# A nanobody against the LytTR domain of LytR

The starting design is a 119-residue nanobody that sits with all three CDR loops against the HTH LytTR-type domain of LytR, a transcriptional regulator from Staphylococcus aureus. All structures here are computed, and every effect on binding is an estimate that no experiment has tested.

Target sequence: LPVEIDDKIHMLKQQNIIGIGTHNGITTIHTTNHKYETTEPLNRYEKRLNPTYFIRIHRSYIINTKHIKEVQQWFNYTYMVILTNGVKMQVGRSFMKDFKASIGL

Starting design: EVQLVESGGGVVQPGGSLRLSCAASGSLSSINVLYWYRQAAGIERELIATIDDDGETDYVDSVKGRFTISRDNSENTMYLQMNSLRAEDTGLYYCAAVELTFSGEFDYWGQGTLVTVSS

Modelled complex:
């Protein structure tokens, strides 16, 4: 996965990516060892990631399904995902169908 | 960081209506779930209404059909419309918010606004 930061292109191994989230205009790519902050929109990375493993679960989050630790029911008949690094992510209602299909629910 | 301030509480007769506001100091667009809680004297705080970032709502049975939660992201404000008020609705009403990010989980609370329903 090519990621441009400060006019440099970092080549990230997708298997090491836990997830990608956006907050206050900053997109953060979380890997097993490091995090990378960019200003690129989330949908740009969604198009480049292997769709077998990476799913968009919220307008603000893409996760690697290989790094899901736990799934819990949450408010309004949605799920909360706990990733292997302890991070908690909401599965948005409009993403529930594809999320359930991707994890065999 | 988001700060929440409630307003619109007051004294109202049974059967009356009030509209509570929860003004945010920052954008609500990143907030995953917004809540209204209430606390009557001698009782634990009760979650009464939720609204998520897709606009889906949920209510506790005791207020269903009488209360309506809404949000206006352009005004950074959440509302609770309370109709057909009863004496048991008396209490301190709090707004709250949860934001889940890859950097952590953030909970925000207001200080509360008092609602008194009395004849």
């Amino acid at each position: 996965l090519p990621v441009e930061i400060d006019d440099k292109i970092h080549m990230l191994k997708q298997q090491n990516i836990i997830g990608i989230g956006t907050h206050n205009g900053i997109t953060t790519i979380h890997t097993t060892n490091h995090k990378y902050e960019t200003t690129e929109p989330l949908n740009r990375y969604e198009k480049r990631l292997n769709p077998t493993y990476f799913i968009r679960i919220h307008r603000s989050y893409i996760i690697n399904t290989k790094h899901i630790k736990e799934v819990q029911q949450w408010f309004n008949y949605t799920y909360m995902v706990i990733l292997t690094n302890g991070v908690k992510m909401q599965v948005g209602r409009s993403f529930m169908k594809d999320f359930k299909a991707s994890i065999g629910l | 960081e988001v700060q929440l301030v409630e307003s619109g509480g007051g004294v109202v007769q049974p059967g009356g209506s009030l509209r509570l506001s929860c003004a945010a100091s920052g954008s609500l667009s990143s907030i995953n779930v917004l809540y209204w809680y209430r606390q009557a004297a001698g009782i634990e705080r009760e979650l009464i209404a939720t609204i998520d970032d897709d606009g889906e709502t949920d209510y506790v049975d005791s207020v269903k059909g009488r209360f309506t939660i809404s949000r206006d992201n352009s005004e950074n404000t959440m509302y609770l419309q309370m109709n057909s008020l009863r004496a048991e609705d008396t209490g301190l009403y709090y707004c709250a918010a949860v934001e889940l990010t890859f950097s952590g989980e953030f909970d925000y609370w207001g200080q509360g606004t008092l609602v008194t329903v009395s004849s």

Numbering runs sequentially along each chain, with no antibody scheme applied. In CDR1, Asn32 hydrogen-bonds to target Tyr61 and Gln90, while Val33 lies against the target's aromatic pair, Trp74 and Phe75. The acidic CDR2 faces target His58, Arg59 and Arg93. In CDR3, Leu100 rests on target Trp74 and the strand from Lys88 to Gln90, and Phe102 covers a largely nonpolar target patch that includes Ile20, Tyr61 and Met89. Each variant is compared with the working design, meaning the best sequence so far.

## CDR2 and the neighboring aromatic pair

The first variant is Asp52Thr+Asp54Glu. Binder Asp52 only grazes target Asn76 and Gln90, and Asp54 hydrogen-bonds to the backbone of target Arg93. Set against the starting design, the variant is about indistinguishable in predicted binding and is not kept. Thr52 meets target Phe75 and Glu54 reaches target Ser94, but binder Tyr35 leaves Phe75 and binder Thr50 loses its hydrogen bond to Asn76. Gains and losses may cancel.

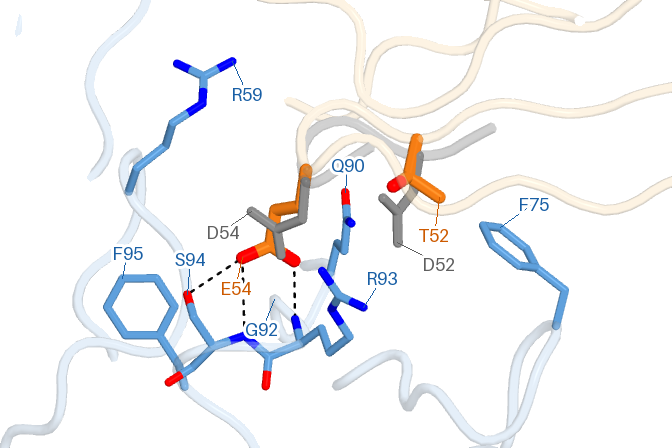
Asp52Thr+Asp54Glu, with old side chains in gray, new ones in orange, and target residues including Phe75, Arg93 and Ser94 in blue. In every panel, a dashed line is a polar contact in that particular model; a bond that most other predictions lack is treated as absent in the text.

Asp54Glu alone changes just the residue bonded to the backbone of target Arg93. According to the prediction, this variant binds better, and it becomes the working design. Glu54 keeps that bond and adds hydrogen bonds to the backbone and side chain of target Ser94. The extra methylene probably brings the carboxylate within reach of exposed amides at the start of this helix, a natural site for a negative charge.

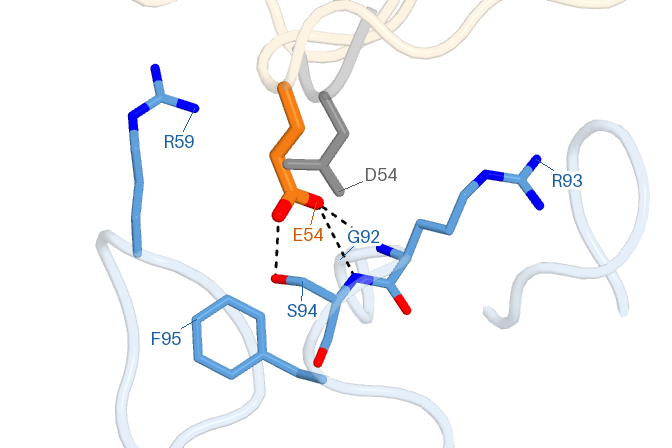
Asp54Glu beside target Gly92, Arg93 and Ser94.

Asp58Tyr replaces a binder residue that just brushes target Asn76 and Tyr77. The variant is predicted to bind worse and is dropped. It has no reliable modeled placement on the target, so contacts cannot explain the loss.

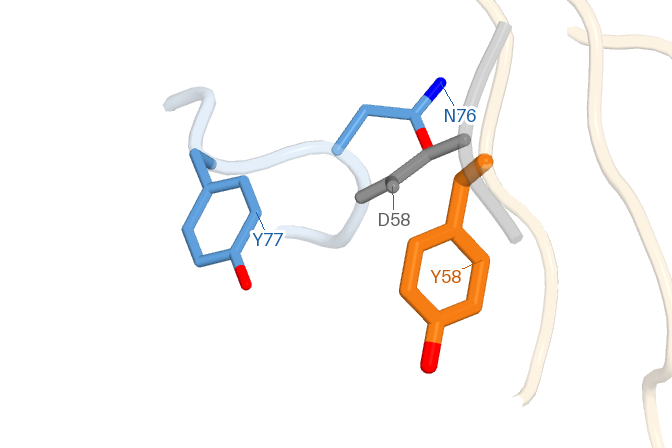
Asp58Tyr with target Asn76 and Tyr77.

Val33Phe enlarges the CDR1 residue lying against target Trp74 and Phe75. With this substitution, predicted affinity is roughly preserved, and valine stays. Phe33 touches target Phe75 and Gln90, but neither it nor binder Val98 now contacts Trp74. The ring seems to redistribute the packing without improving it.

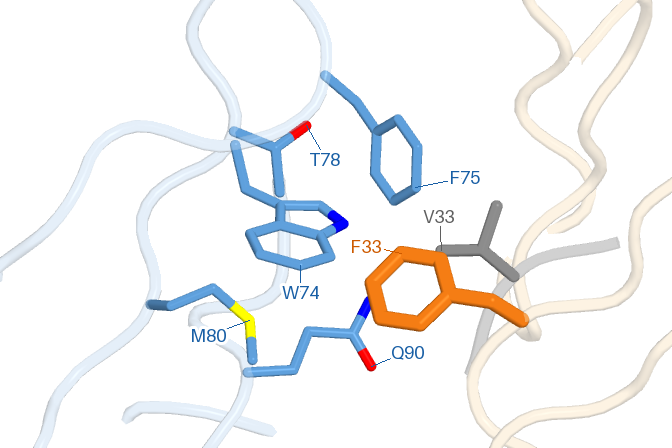
Val33Phe among target Trp74, Phe75 and Gln90.

Glu54Asp+Glu56Asp shortens two binder acids: Glu54, bonded to target Arg93 and Ser94, and Glu56, which leans on Arg93. The pair makes predicted binding weaker and is set aside. Asp56 forms a salt bridge with Arg93 and a backbone hydrogen bond to target Asn76, whereas Asp54 hardly reaches the helix. Position 54 is the likelier cause, given the earlier single substitution there.

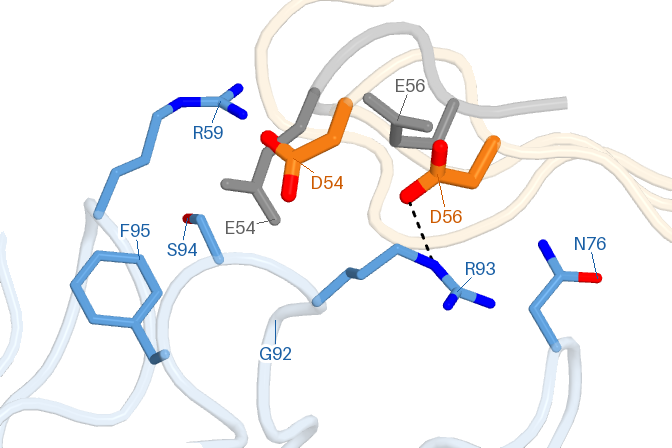
Glu54Asp+Glu56Asp near target Asn76, Arg93 and Ser94.

Asp58Tyr+Ser103Glu alters binder Asp58, at the fringe of target Asn76 and Tyr77, and CDR3 Ser103, which has no stable partner. The prediction is an improvement, and both substitutions enter the working design. Glu103 forms a salt bridge with target Lys35, while Tyr58 makes no consistent contact in this model. Since Asp58Tyr alone fares worse on the same background, the gain probably comes from the new charge pair.

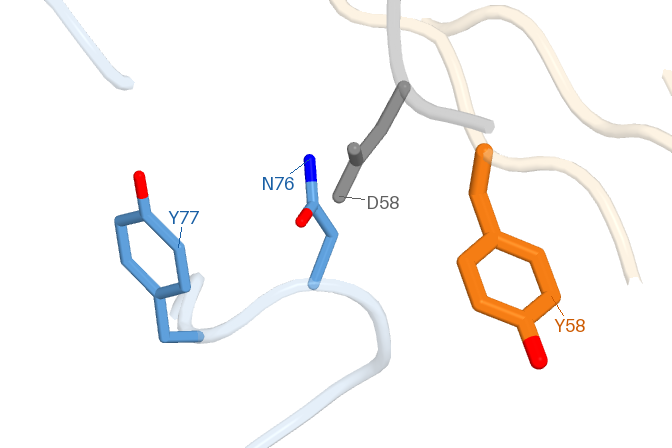
The Asp58Tyr substitution of this variant, with target Asn76 and Tyr77.

Thr50Trp+Glu54Ile changes binder Thr50, here in glancing contact with target Phe75, and Glu54, which lies along target Gly92 and bonds to Arg93 and Ser94. Set against the working design, its predicted binding is far inferior, and it is discarded. The model finds no dependable pose. Isoleucine cannot make the glutamate's side-chain hydrogen bonds and tryptophan may be too bulky, but their effects cannot be separated.

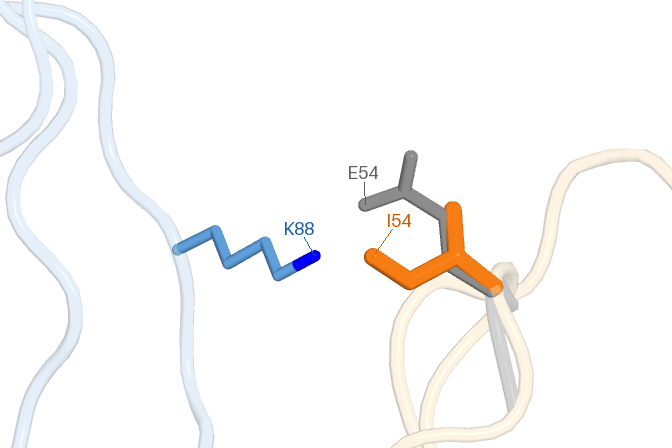
Glu54Ile with target Lys88, the previous binder superimposed on the new pose.

## Around the target's His23, Phe75 and Trp74

Ser30Asp puts an acid in CDR1, where serine lightly touches target His23 and Arg59. The prediction has this variant binding slightly better, and it is carried forward. Asp30 settles against His23. A carboxylate plausibly suits the neighborhood of a histidine and an arginine, although no salt bridge appears.

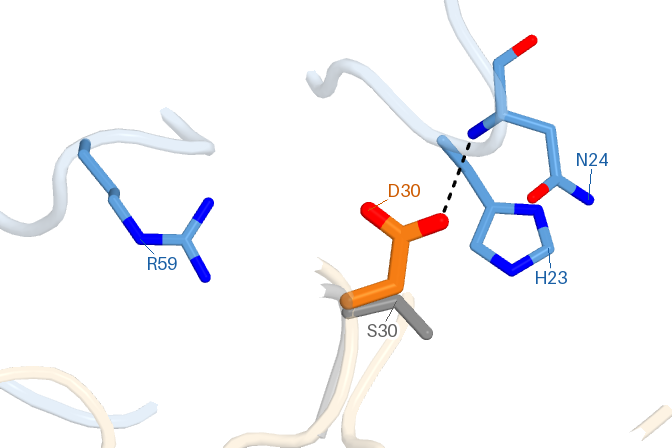
Ser30Asp beside target His23, Asn24 and Arg59.

Thr50Met lengthens a binder side chain that, in the current working design, rests on target Phe75. The computed result is no real gain or loss, so threonine stays. Met50 touches the same ring, and binder Asp52 joins it as Tyr35 withdraws, which looks like an even exchange.

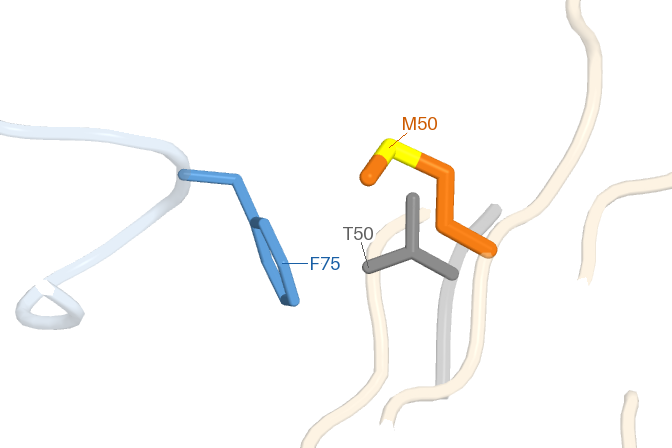
Thr50Met against target Phe75.

Val98Leu extends a CDR3 residue that has no persistent target contact at this stage. With leucine there, expected affinity holds about level, and the variant is not adopted. Leu98 does reach target Trp74, but that may add little because binder Leu100 already lies on the ring.

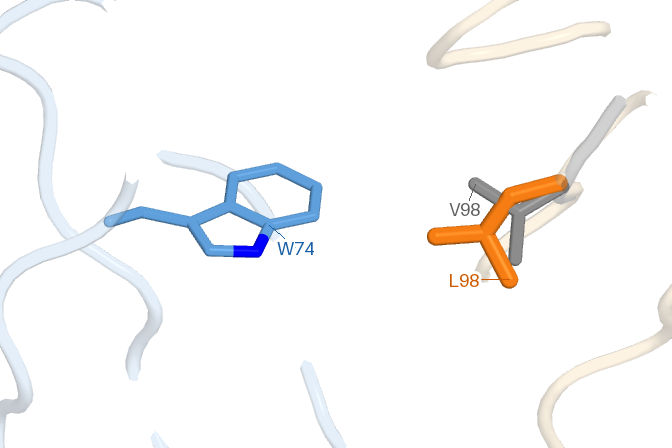
Val98Leu next to target Trp74.

## Facing the target's Arg59, Arg93 and Lys35

Asp53Phe replaces the CDR2 aspartate that hydrogen-bonds to target His58 and forms a salt bridge with target Arg59. It makes modeled binding weaker and is rejected. Phe53 lies against target His58, Gln90 and Gly92, while binder Asn32 loses its bond to target Tyr61. Added packing apparently does not repay the lost polar interactions.

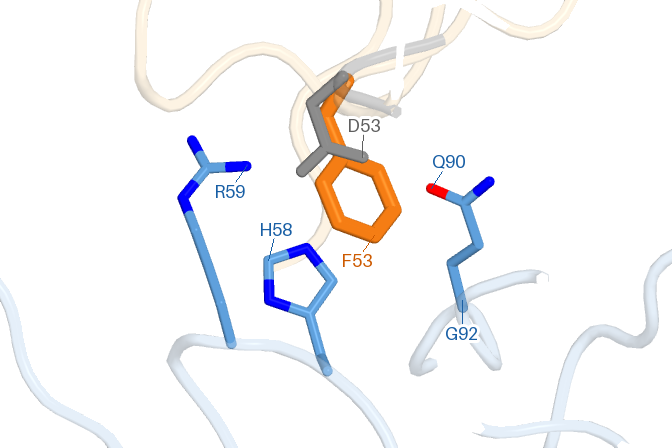
Asp53Phe among target His58, Arg59, Gln90 and Gly92.

Ser29Trp+Asp53Ala changes that same aspartate together with binder Ser29, whose backbone hydrogen-bonds to target Arg59. A large impairment is predicted, and neither substitution is kept. Trp29 retains the backbone bond and lies against Arg59, but Ala53 has no lasting contact, and binder Tyr35 and Thr50 come off target Phe75. The missing carboxylate probably contributes, though the tryptophan may share the blame.

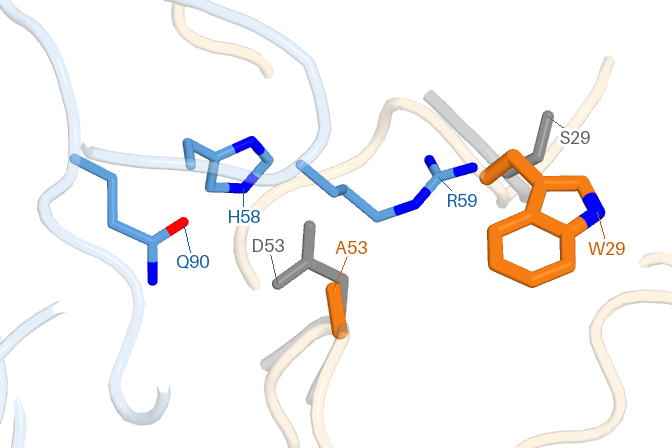
Ser29Trp+Asp53Ala with target His58, Arg59 and Gln90.

Asp53Gly removes the binder side chain that engages target His58 and Arg59. Compared with the working design, its computed binding is inferior, so aspartate remains. Gly53 holds on to nothing in the target. Since both removing and enlarging the side chain hurt, the aspartate's chemistry seems to be what matters.

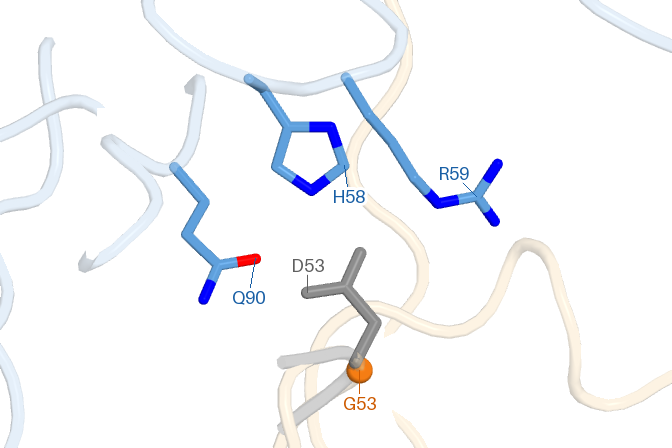
Asp53Gly opposite target His58, Arg59 and Gln90.

Glu56Ser replaces a binder glutamate that lies along target Arg93 and forms a salt bridge with it. According to the prediction, the variant binds much as the working design does, and it is not taken up. Ser56 still touches Arg93 without the charge pair, suggesting that this bridge is worth little, perhaps because water competes for it.

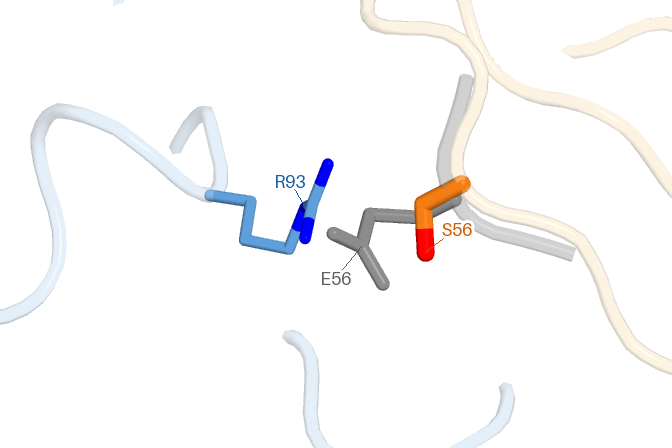
Glu56Ser beside target Arg93.

Asp53Asn swaps the acid facing target His58 and Arg59 for an amide of nearly the same shape. This variant is dropped, with far worse predicted binding. Asn53 hydrogen-bonds to target His58 and Gln90, but the salt bridge is gone, and binder Tyr35 and Thr50 lose target Phe75. Together with the other variants at 53, this points to the negative charge as the important feature. The contacts do not clearly explain why asparagine costs more than glycine.

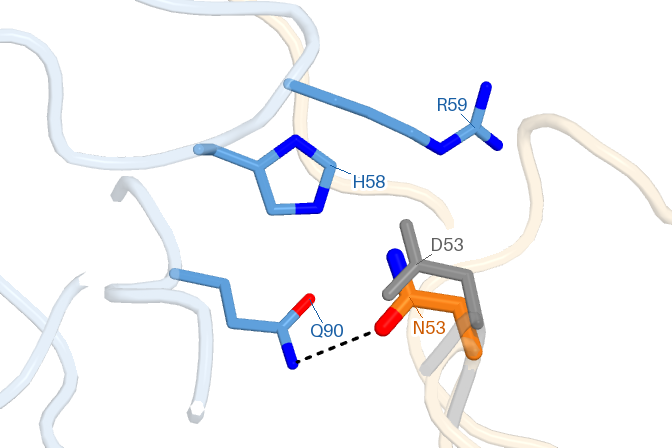
Asp53Asn facing target His58, Arg59 and Gln90.

Glu103Asp shortens the CDR3 acid paired with target Lys35. Predicted affinity is essentially preserved, and glutamate stays in the working design. Asp103 makes the same salt bridge, presumably because the flexible lysine can meet either length.

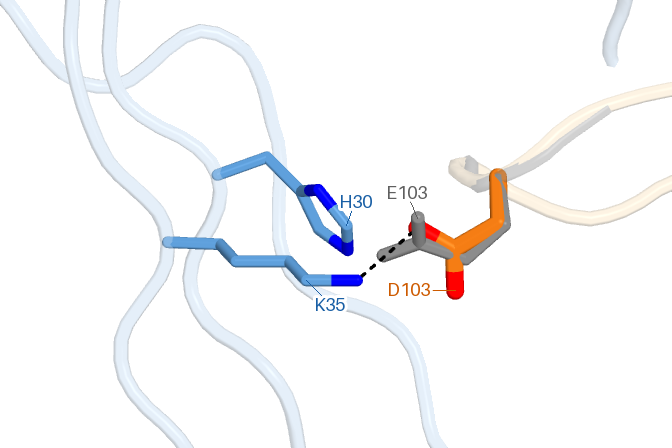
Glu103Asp near target His30 and Lys35.

Glu56Gly takes away the binder side chain that rests on target Arg93 and pairs with its charge. It makes predicted binding slightly stronger and is kept. Gly56 forms a backbone hydrogen bond to target Asn76, although binder Tyr58 loses a contact with that residue and Glu99 loses its bond to target His23. Glycine may let the loop settle with less strain. The backbone bond alone is an incomplete explanation, since glutamate and aspartate also make it in earlier models.

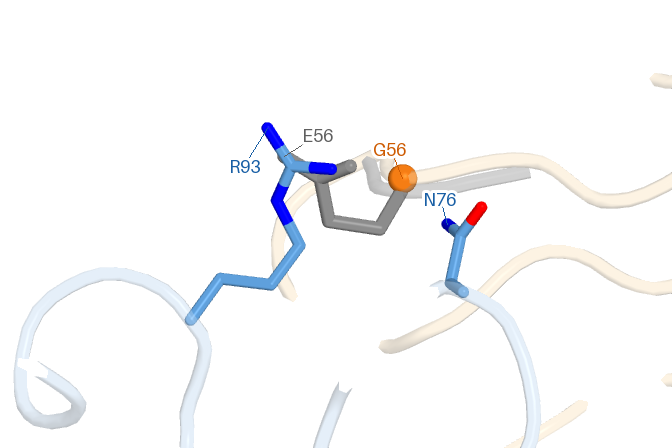
Glu56Gly with target Asn76 and Arg93.

## The interface as a whole

The best design carries Ser30Asp+Asp54Glu+Glu56Gly+Asp58Tyr+Ser103Glu. It is predicted to bind far better than the start, with moderate confidence in the modeled interface.

Final design: EVQLVESGGGVVQPGGSLRLSCAASGSLSDINVLYWYRQAAGIERELIATIDDEGGTYYVDSVKGRFTISRDNSENTMYLQMNSLRAEDTGLYYCAAVELTFEGEFDYWGQGTLVTVSS

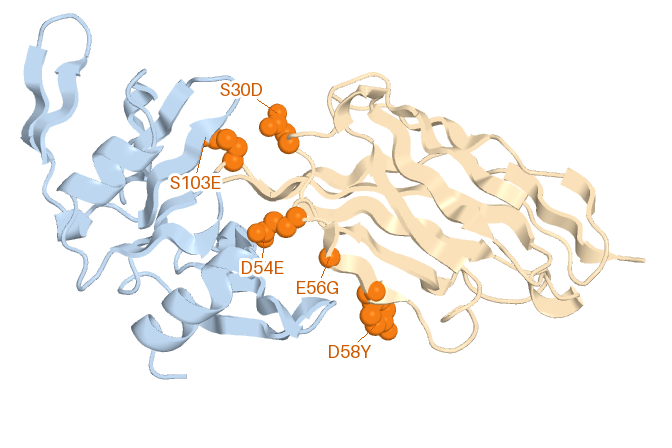
The whole final complex, with the target in pale blue, the binder in pale orange, and side chains that differ from the start as orange spheres.

The predictions favor a binder with nonpolar packing supported by well-placed acids. Binder Phe102 and Leu100 cover the target's strands, while Val33 and Val98 meet target Trp74, and Tyr35, Leu47 and Thr50 meet target Phe75. Binder Asn32 bonds to target Tyr61 and Gln90, and Glu105 pairs with target Lys88. Of these binder positions only 33, 50 and 98 are varied, and larger side chains there bring no predicted gain. The case for the others rests on modeled contacts alone.

The clearest preferences are for aspartate at binder position 53, against target His58 and Arg59, and glutamate at 54, long enough to reach the helix at target Arg93 and Ser94. Either acid serves at 103 opposite target Lys35. Aspartate at 30 and glycine at 56 give small predicted gains, whereas Tyr58 is carried along with no evidence that it helps by itself. The changes to avoid, by these predictions, are removing the charge at 53, even with a look-alike amide, shortening the acid at 54, and combining a nonpolar residue there with a bulky one at 50.